# Editing a minibinder against a phage homing endonuclease

The starting design is a 73-residue minibinder that lays its β-strands across a largely helical face of its target, a LAGLIDADG domain-containing homing endonuclease protein from unclassified Caudoviricetes. Every structure and effect described here is computed, not measured.

The target, possibly one domain of the protein: MERVIKTVSFFLKCQGAKDFSINQRNNILYVSCSDKKDAIRELYDFIRFDYNPYHKNVLIPTLKNDFLLSIEVKQ

The starting binder: MKEIGRFRVEEVVKSDEFVYFLTLYDKEKDRTVRVIFIDRDGKVRLIVRDEEGNRVELTAREREEIIALVRSQ

This is the structural model for those sequences.
């Protein structure tokens, strides 16, 4: 879980986001960001197309809205 | 500390066996540049952006030096 949190944080910083939150509930991360218009959608795409294919599809992202993403972390 | 062309390497962090994060300082534009390095089976993808999220272009030599740096970790 800690590695996923670091990856999400670095990715959002890389997209230019300055104010975002990552909240863990069990094996699910809730990621919110409203200060960078497309950051959440880009993170969703990154997980699906750049991260999961190389990491055995252990992350299940669900796009809740333009500013909120949940990420279920499988083993 | 290492330098790659116009960039000074500030930090290299291994996320896992396929993903590294680099923080570079661009001495020419006086800005921080972040790199997400993704390598699987020898195919390397770099995501390179400044702190505002703008895409930053690398020269072929800068790309090669980043790959060499990561592989020396």
């Amino acid at each position: 879980m800690e590695r996923v949190i670091k990856t999400v944080s670095f990715f959002l910083k890389c997209q230019g986001a300055k104010d975002f939150s990552i909240n863990q509930r069990n094996n699910i991360l809730y990621v919110s960001c409203s200060d960078k218009k497309d950051a959440i959608r880009e993170l969703y795409d990154f997980i699906r197309f750049d991260y999961n294919p190389y990491h055995k599809n252990v992350l299940i992202p669900t796009l809740k809205n333009d500013f909120l993403l949940s990420i279920e972390v499988k083993q | 500390m290492k330098e790659i062309g116009r960039f000074r390497v500030e930090e290299v962090v291994k996320s896992d066996e396929f993903v590294y994060f680099l923080t570079l300082y661009d001495k020419e534009k006086d800005r921080t540049v972040r790199v997400i390095f993704i390598d699987r089976d020898g195919k390397v993808r770099l995501i390179v952006r400044d702190e505002e999220g703008n895409r930053v272009e690398l020269t072929a030599r800068e790309r090669e030096e980043i790959i060499a740096l990561v592989r020396s970790q």

In the middle, binder V19, F21, I36 and I47 cover a patch formed by target F10, F11, C14, F46 and Y51. Around it, binder D16 hydrogen-bonds to target H55, and binder R45 forms a salt bridge with target D50. Each step edits the parent sequence, meaning the best binder so far.

## Step 1: L22I

Does moving a side-chain branch on strand 3 matter? L22I is predicted to be neutral and is not kept. Leucine and isoleucine both only graze target F10.

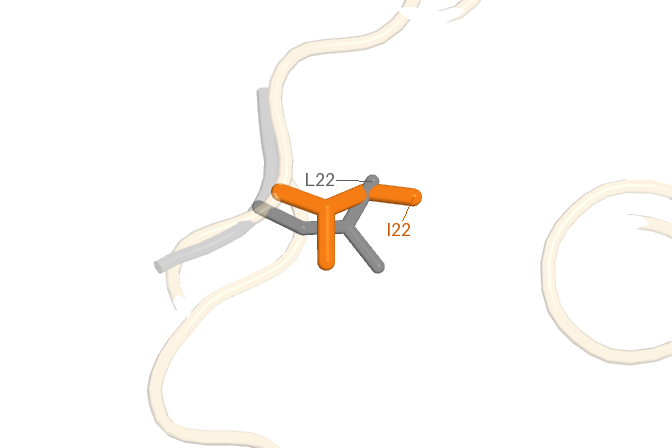
L22I, old side chain gray and new orange, with no target residue (blue in other close-ups) near enough to draw. Each close-up shows one of several predicted models, with close polar atoms joined by dashes; the text counts only contacts that most of the models share.

## Step 2: R34Y

What if a ring replaces a charge on strand 4? R34Y is predicted to bind about as well, and the parent sequence stays. Both residues lie against target F10, K13 and C14, suggesting that packing matters more here than charge.

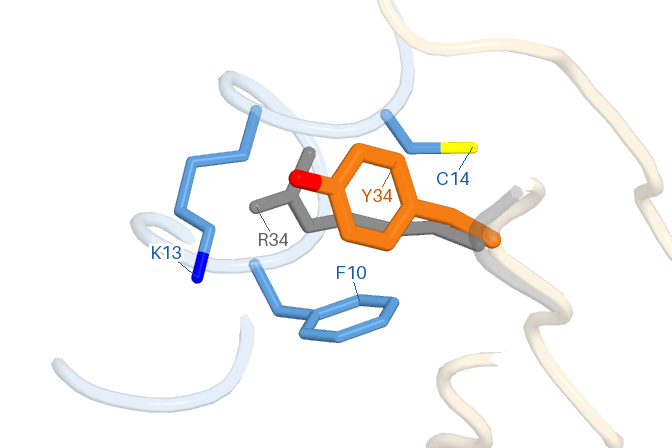
R34Y with target F10, K13 and C14.

## Step 3: F18I and E51Q

How do these loop edits fare? They are predicted to be neutral and are dropped. Binder I18 reaches target Y54 as well as H55, and binder Q51 gains a backbone hydrogen bond to target K18. Added contacts need not bring a gain.

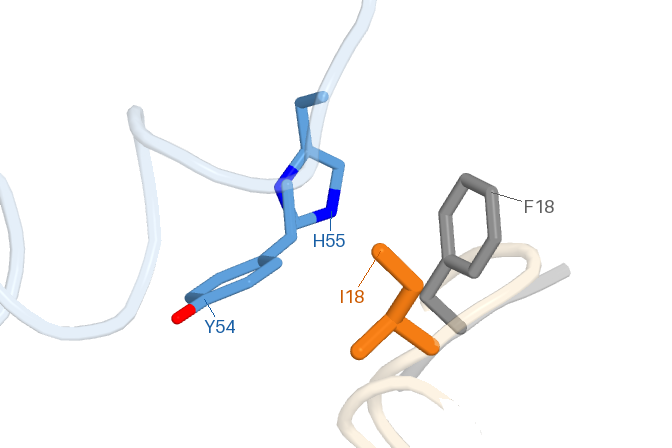
F18I with target Y54 and H55.

## Step 4: F21E and R40W

What about an acid on strand 3 and tryptophan on strand 4? The variant is predicted to bind far worse and has no reliable placement. In the parent sequence, F21 rests on target T7 and F10, while R40 hydrogen-bonds to the target backbone at P53 and Y54. Burying a charge or losing those bonds could be responsible.

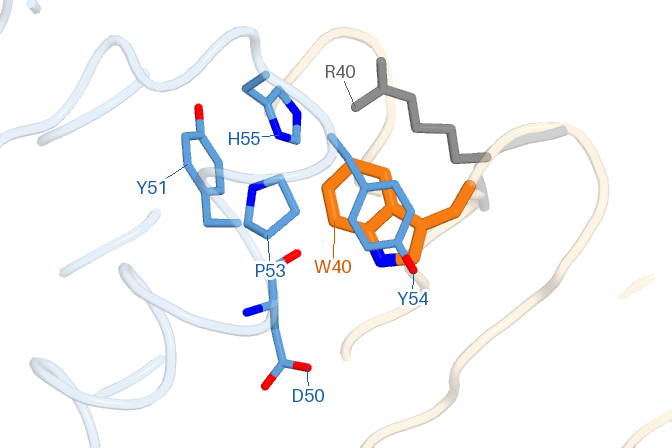
R40W laid onto the parent sequence's pose, with target D50, Y51, P53, Y54 and H55.

## Step 5: I36W and R45H

Do rings suit strands 4 and 5? This pair is far less likely to bind, by the model, and its pose is uncertain. Tryptophan may crowd target F10, F11 and C14, where isoleucine fits, and histidine probably forfeits the salt bridge to target D50.

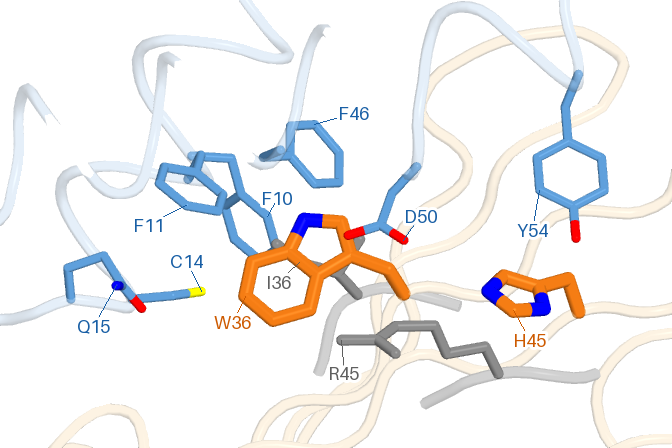
I36W and R45H with target F10, F11, C14, F46 and D50.

## Step 6: F21Y

How much can one hydroxyl do? F21Y is predicted to be deleterious. There is no dependable pose to inspect, but the space beside target T7 and F10 may disfavor a longer, more polar side chain.

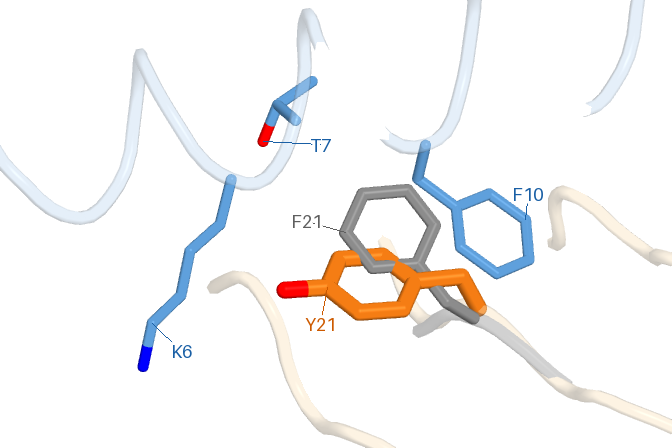
F21Y with target K6, T7 and F10.

## Step 7: L22R and I36L

What happens with a new charge on strand 3 and an isomer on strand 4? The variant is predicted to bind worse, with its position unresolved. Binder L22 hardly meets the target, whereas I36 sits against target F10, F11 and C14. Altered branching may spoil that fit, though the arginine could also be at fault.

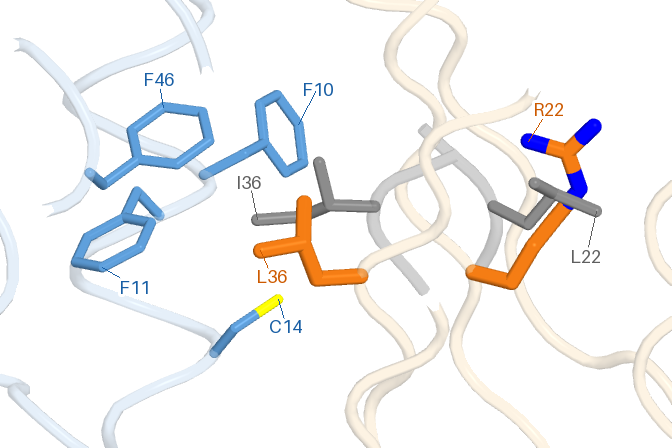
I36L and L22R with target F10, F11, C14 and F46.

## Step 8: R34P

Can proline stand in on strand 4? R34P is predicted to bind worse, and no trustworthy pose emerges. Unlike arginine or tyrosine, proline lacks a backbone NH, so it may disturb the sheet as well as the packing on target F10, K13 and C14. The starting design remains the parent sequence.

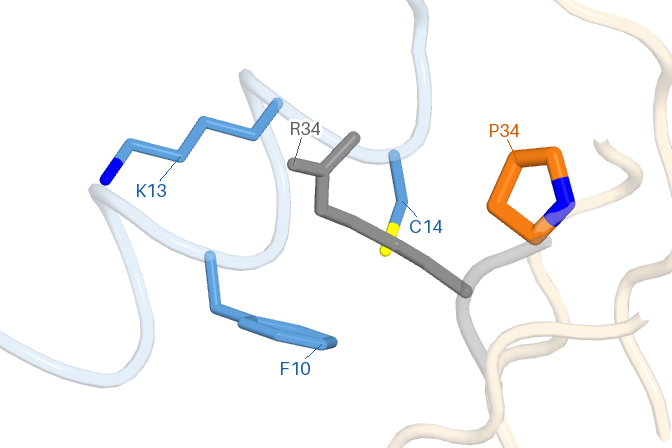
R34P with target F10, K13 and C14.

## Step 9: V19L

What does one more carbon on strand 3 do? V19L is predicted to be beneficial and enters the parent sequence. Valine touches target Y51, while leucine also reaches target F46, plausibly filling hydrophobic space between the rings. Elsewhere, binder F18 gains target Y51 and Y54, and binder R40 forms a salt bridge with target D50, although binder I36 loses target F10.

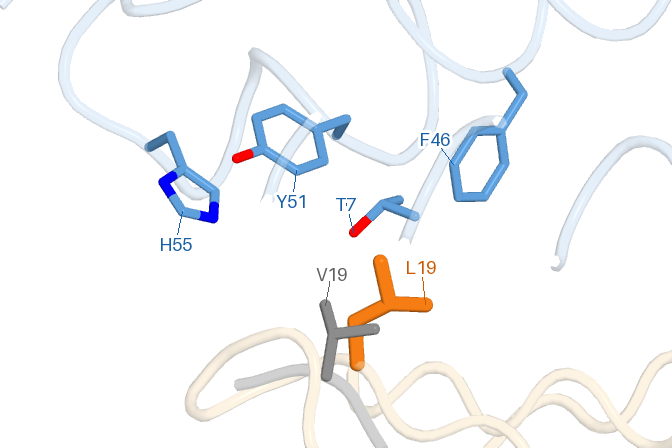
V19L with target T7, F46, Y51 and H55.

## Step 10: V13I

And one more carbon on strand 2? V13I is predicted to be neutral and is not kept. Valine now touches target F10 and isoleucine makes no lasting contact, so this interaction seems dispensable.

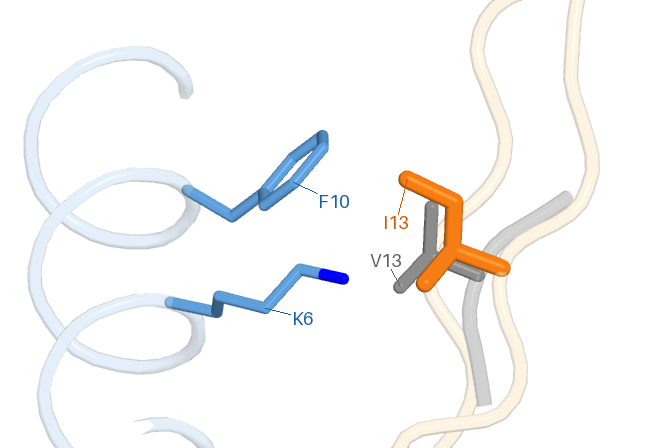
V13I with target K6 and F10.

## Step 11: F21L and R49K

What comes of smaller side chains on strands 3 and 5? The pair is more likely to bind, by the model, and both edits carry forward. Binder L21 keeps target F10 but gives up T7 and F11, and binder K49 keeps target C14 but gives up Q15. Meanwhile binder I36 gains target F10 and F46, so less bulk may let the sheet settle more snugly.

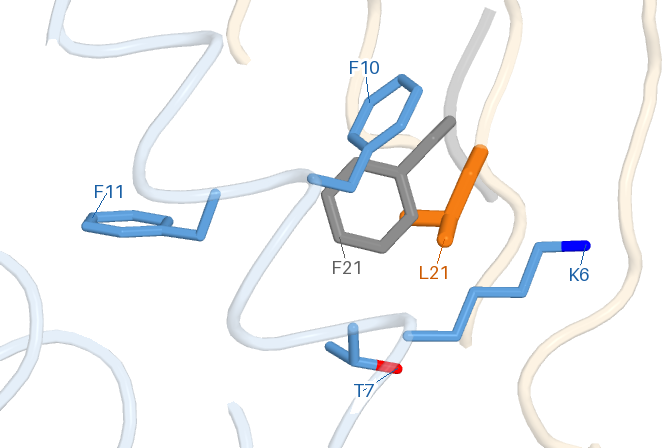
F21L with target K6, T7, F10 and F11.

## Step 12: I36Y and E52Q

How about tyrosine on strand 4 and an amide in a loop? The variant is predicted to bind far worse and is discarded. Its pose is uncertain, but tyrosine may overfill the site among target F10, F11, C14 and F46. Glutamine also cannot keep the salt bridge that binder E52 now makes with target K18.

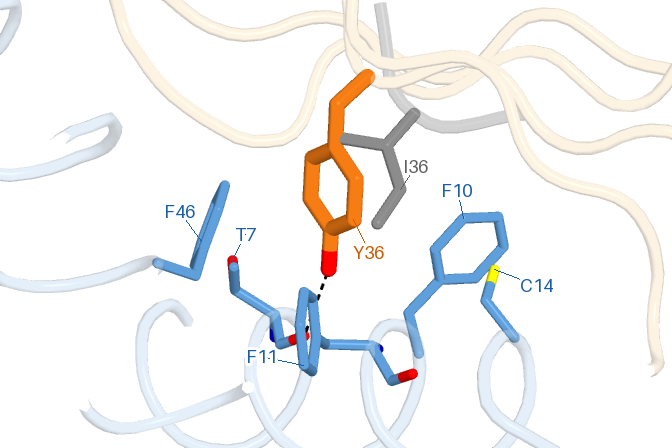
I36Y with target T7, F10, F11, C14 and F46.

## Step 13: I47F and K49T

Does reshaping strand 5 matter? The pair is predicted to be neutral and is set aside. Binder F47 loses isoleucine's contact with target F46, and binder T49 trades packing on target C14 for a hydrogen bond to its backbone. Binder R40 loses its bridge to target D50. These changes may offset one another.

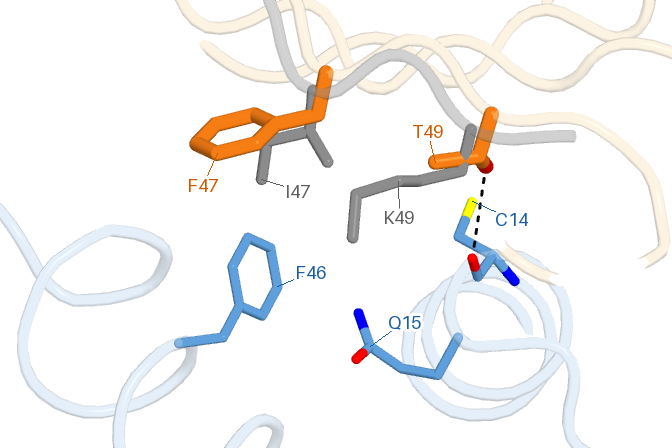
K49T and I47F with target C14, Q15 and F46.

## Step 14: S15A and D16E

What if strand 2 loses a hydroxyl and lengthens an acid? The variant is predicted to bind better and becomes the parent sequence. Alanine gives up serine's hydrogen bond to target T7. Where aspartate bonds only to target H55, glutamate hydrogen-bonds to and lies against target Y51 and H55, and forms a salt bridge with target R3. Extra reach is a plausible explanation, though neither edit is tested alone.

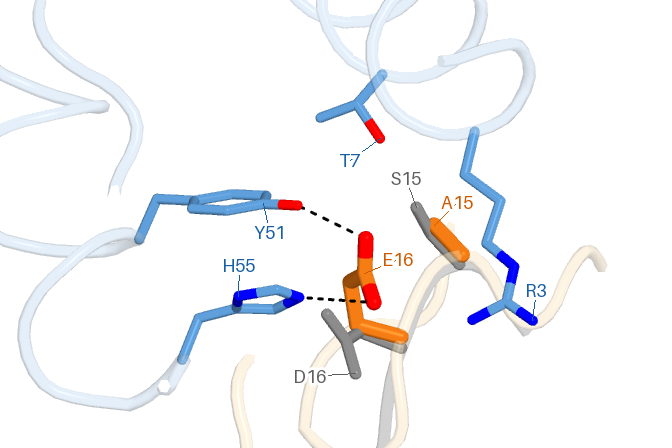
D16E and S15A with target R3, T7, Y51 and H55.

## Step 15: K49R and E52N

What follows from restoring arginine and removing a loop charge? Predicted binding is about unchanged, so neither edit stays. Arginine adds target Q15 to its contact with C14. Asparagine loses the salt bridge to target K18 but retains the backbone hydrogen bond to target K36.

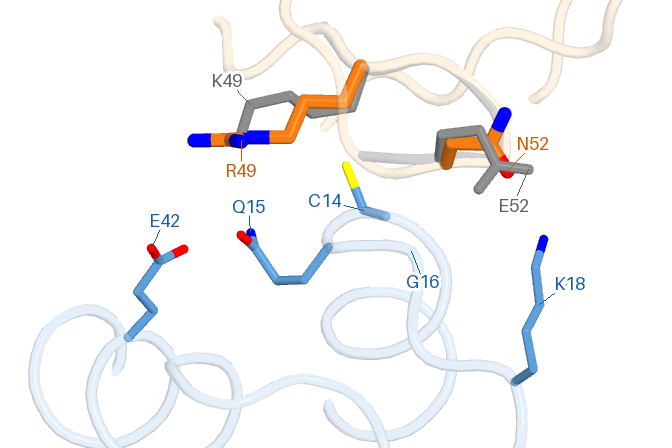
E52N and K49R with target C14, Q15, G16, K18 and E42.

## Step 16: R34Y

Does this tyrosine behave differently in the current parent sequence? R34Y is again predicted to be neutral and is left out. Like arginine, it covers target F10, K13 and C14.

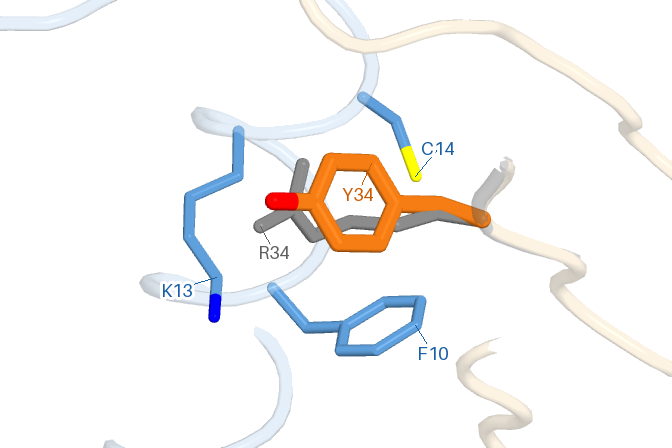
R34Y beside target F10, K13 and C14.

## Step 17: E17D and E52N

Do shorter loop side chains change anything? The variant is about as likely to bind, by the model, and is not adopted. Neither acid at binder position 17 holds a target contact, and the bridge to target K18 again appears expendable.

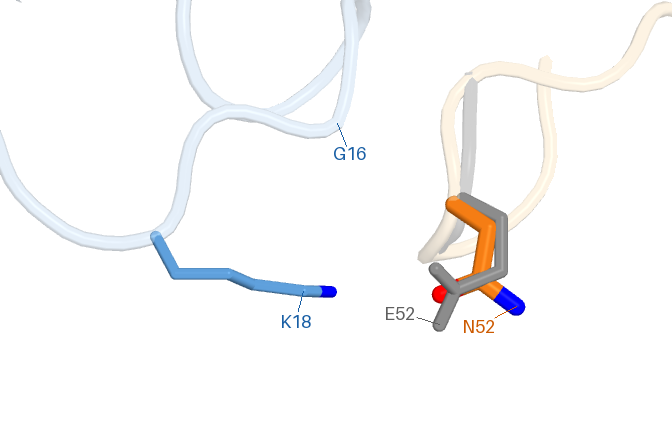
E52N with target G16 and K18.

## Step 18: E16Y and F18V

What if strand 2 gains a ring while the next loop loses one? The pair is predicted to be deleterious and is rejected. Tyrosine rests on target Y51 and P53 but lacks glutamate's polar bonds to target R3, Y51 and H55. Valine only brushes target P53, abandoning Y51, Y54 and H55. New contacts elsewhere, including a salt bridge from binder E11 to target K6, apparently do not compensate.

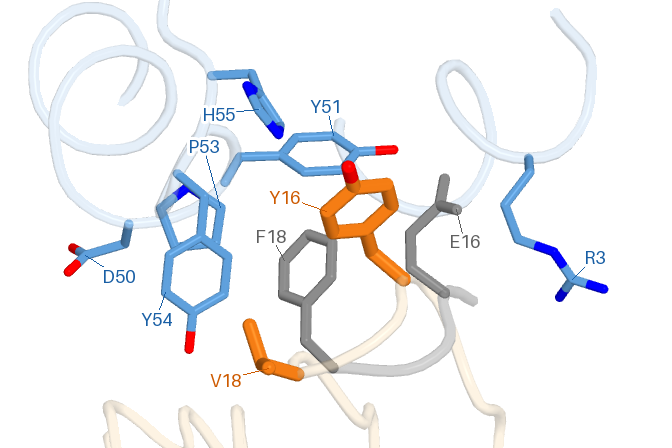
E16Y and F18V with target R3, Y51, P53, Y54 and H55.

## Step 19: K49R

What does restoring this strand 5 arginine do alone? K49R is predicted to be neutral, so lysine stays. Both touch target C14. This suggests that F21L drives the gain in step 11, although the surrounding sequence has since changed.

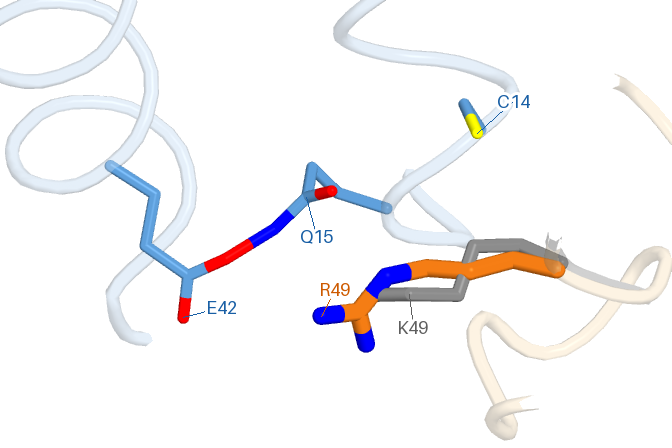
K49R with target C14, Q15 and E42.

## What this target wants

The best design carries S15A, D16E, V19L, F21L and R49K. It is predicted to bind far better than the start, with a confidently modelled interface.

Its sequence: MKEIGRFRVEEVVKAEEFLYLLTLYDKEKDRTVRVIFIDRDGKVRLIVKDEEGNRVELTAREREEIIALVRSQ

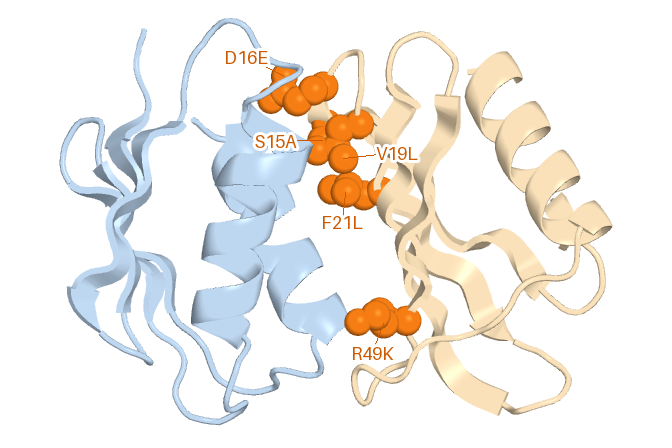
The final complex, target pale blue and binder pale orange, with side chains changed from the start as orange spheres.

The predictions favor medium-sized aliphatic side chains at the center: binder L19 against target F46 and Y51, binder L21 against target F10, and binder I36 among target F10, F11, C14 and F46.

At the rim, they favor glutamate at binder position 16, reaching target R3, Y51 and H55, beside a sizeable hydrophobic residue at binder position 18. Binder R40 and R45 pair with target D50 and seem worth keeping, though neither is edited alone. Binder positions 13, 17, 34, 47, 49, 51 and 52 tolerate some variation.

The predictions argue against polar side chains at binder position 21 and proline at 34. They also caution against replacing binder I36, especially with a large ring, although every such replacement comes with a second edit.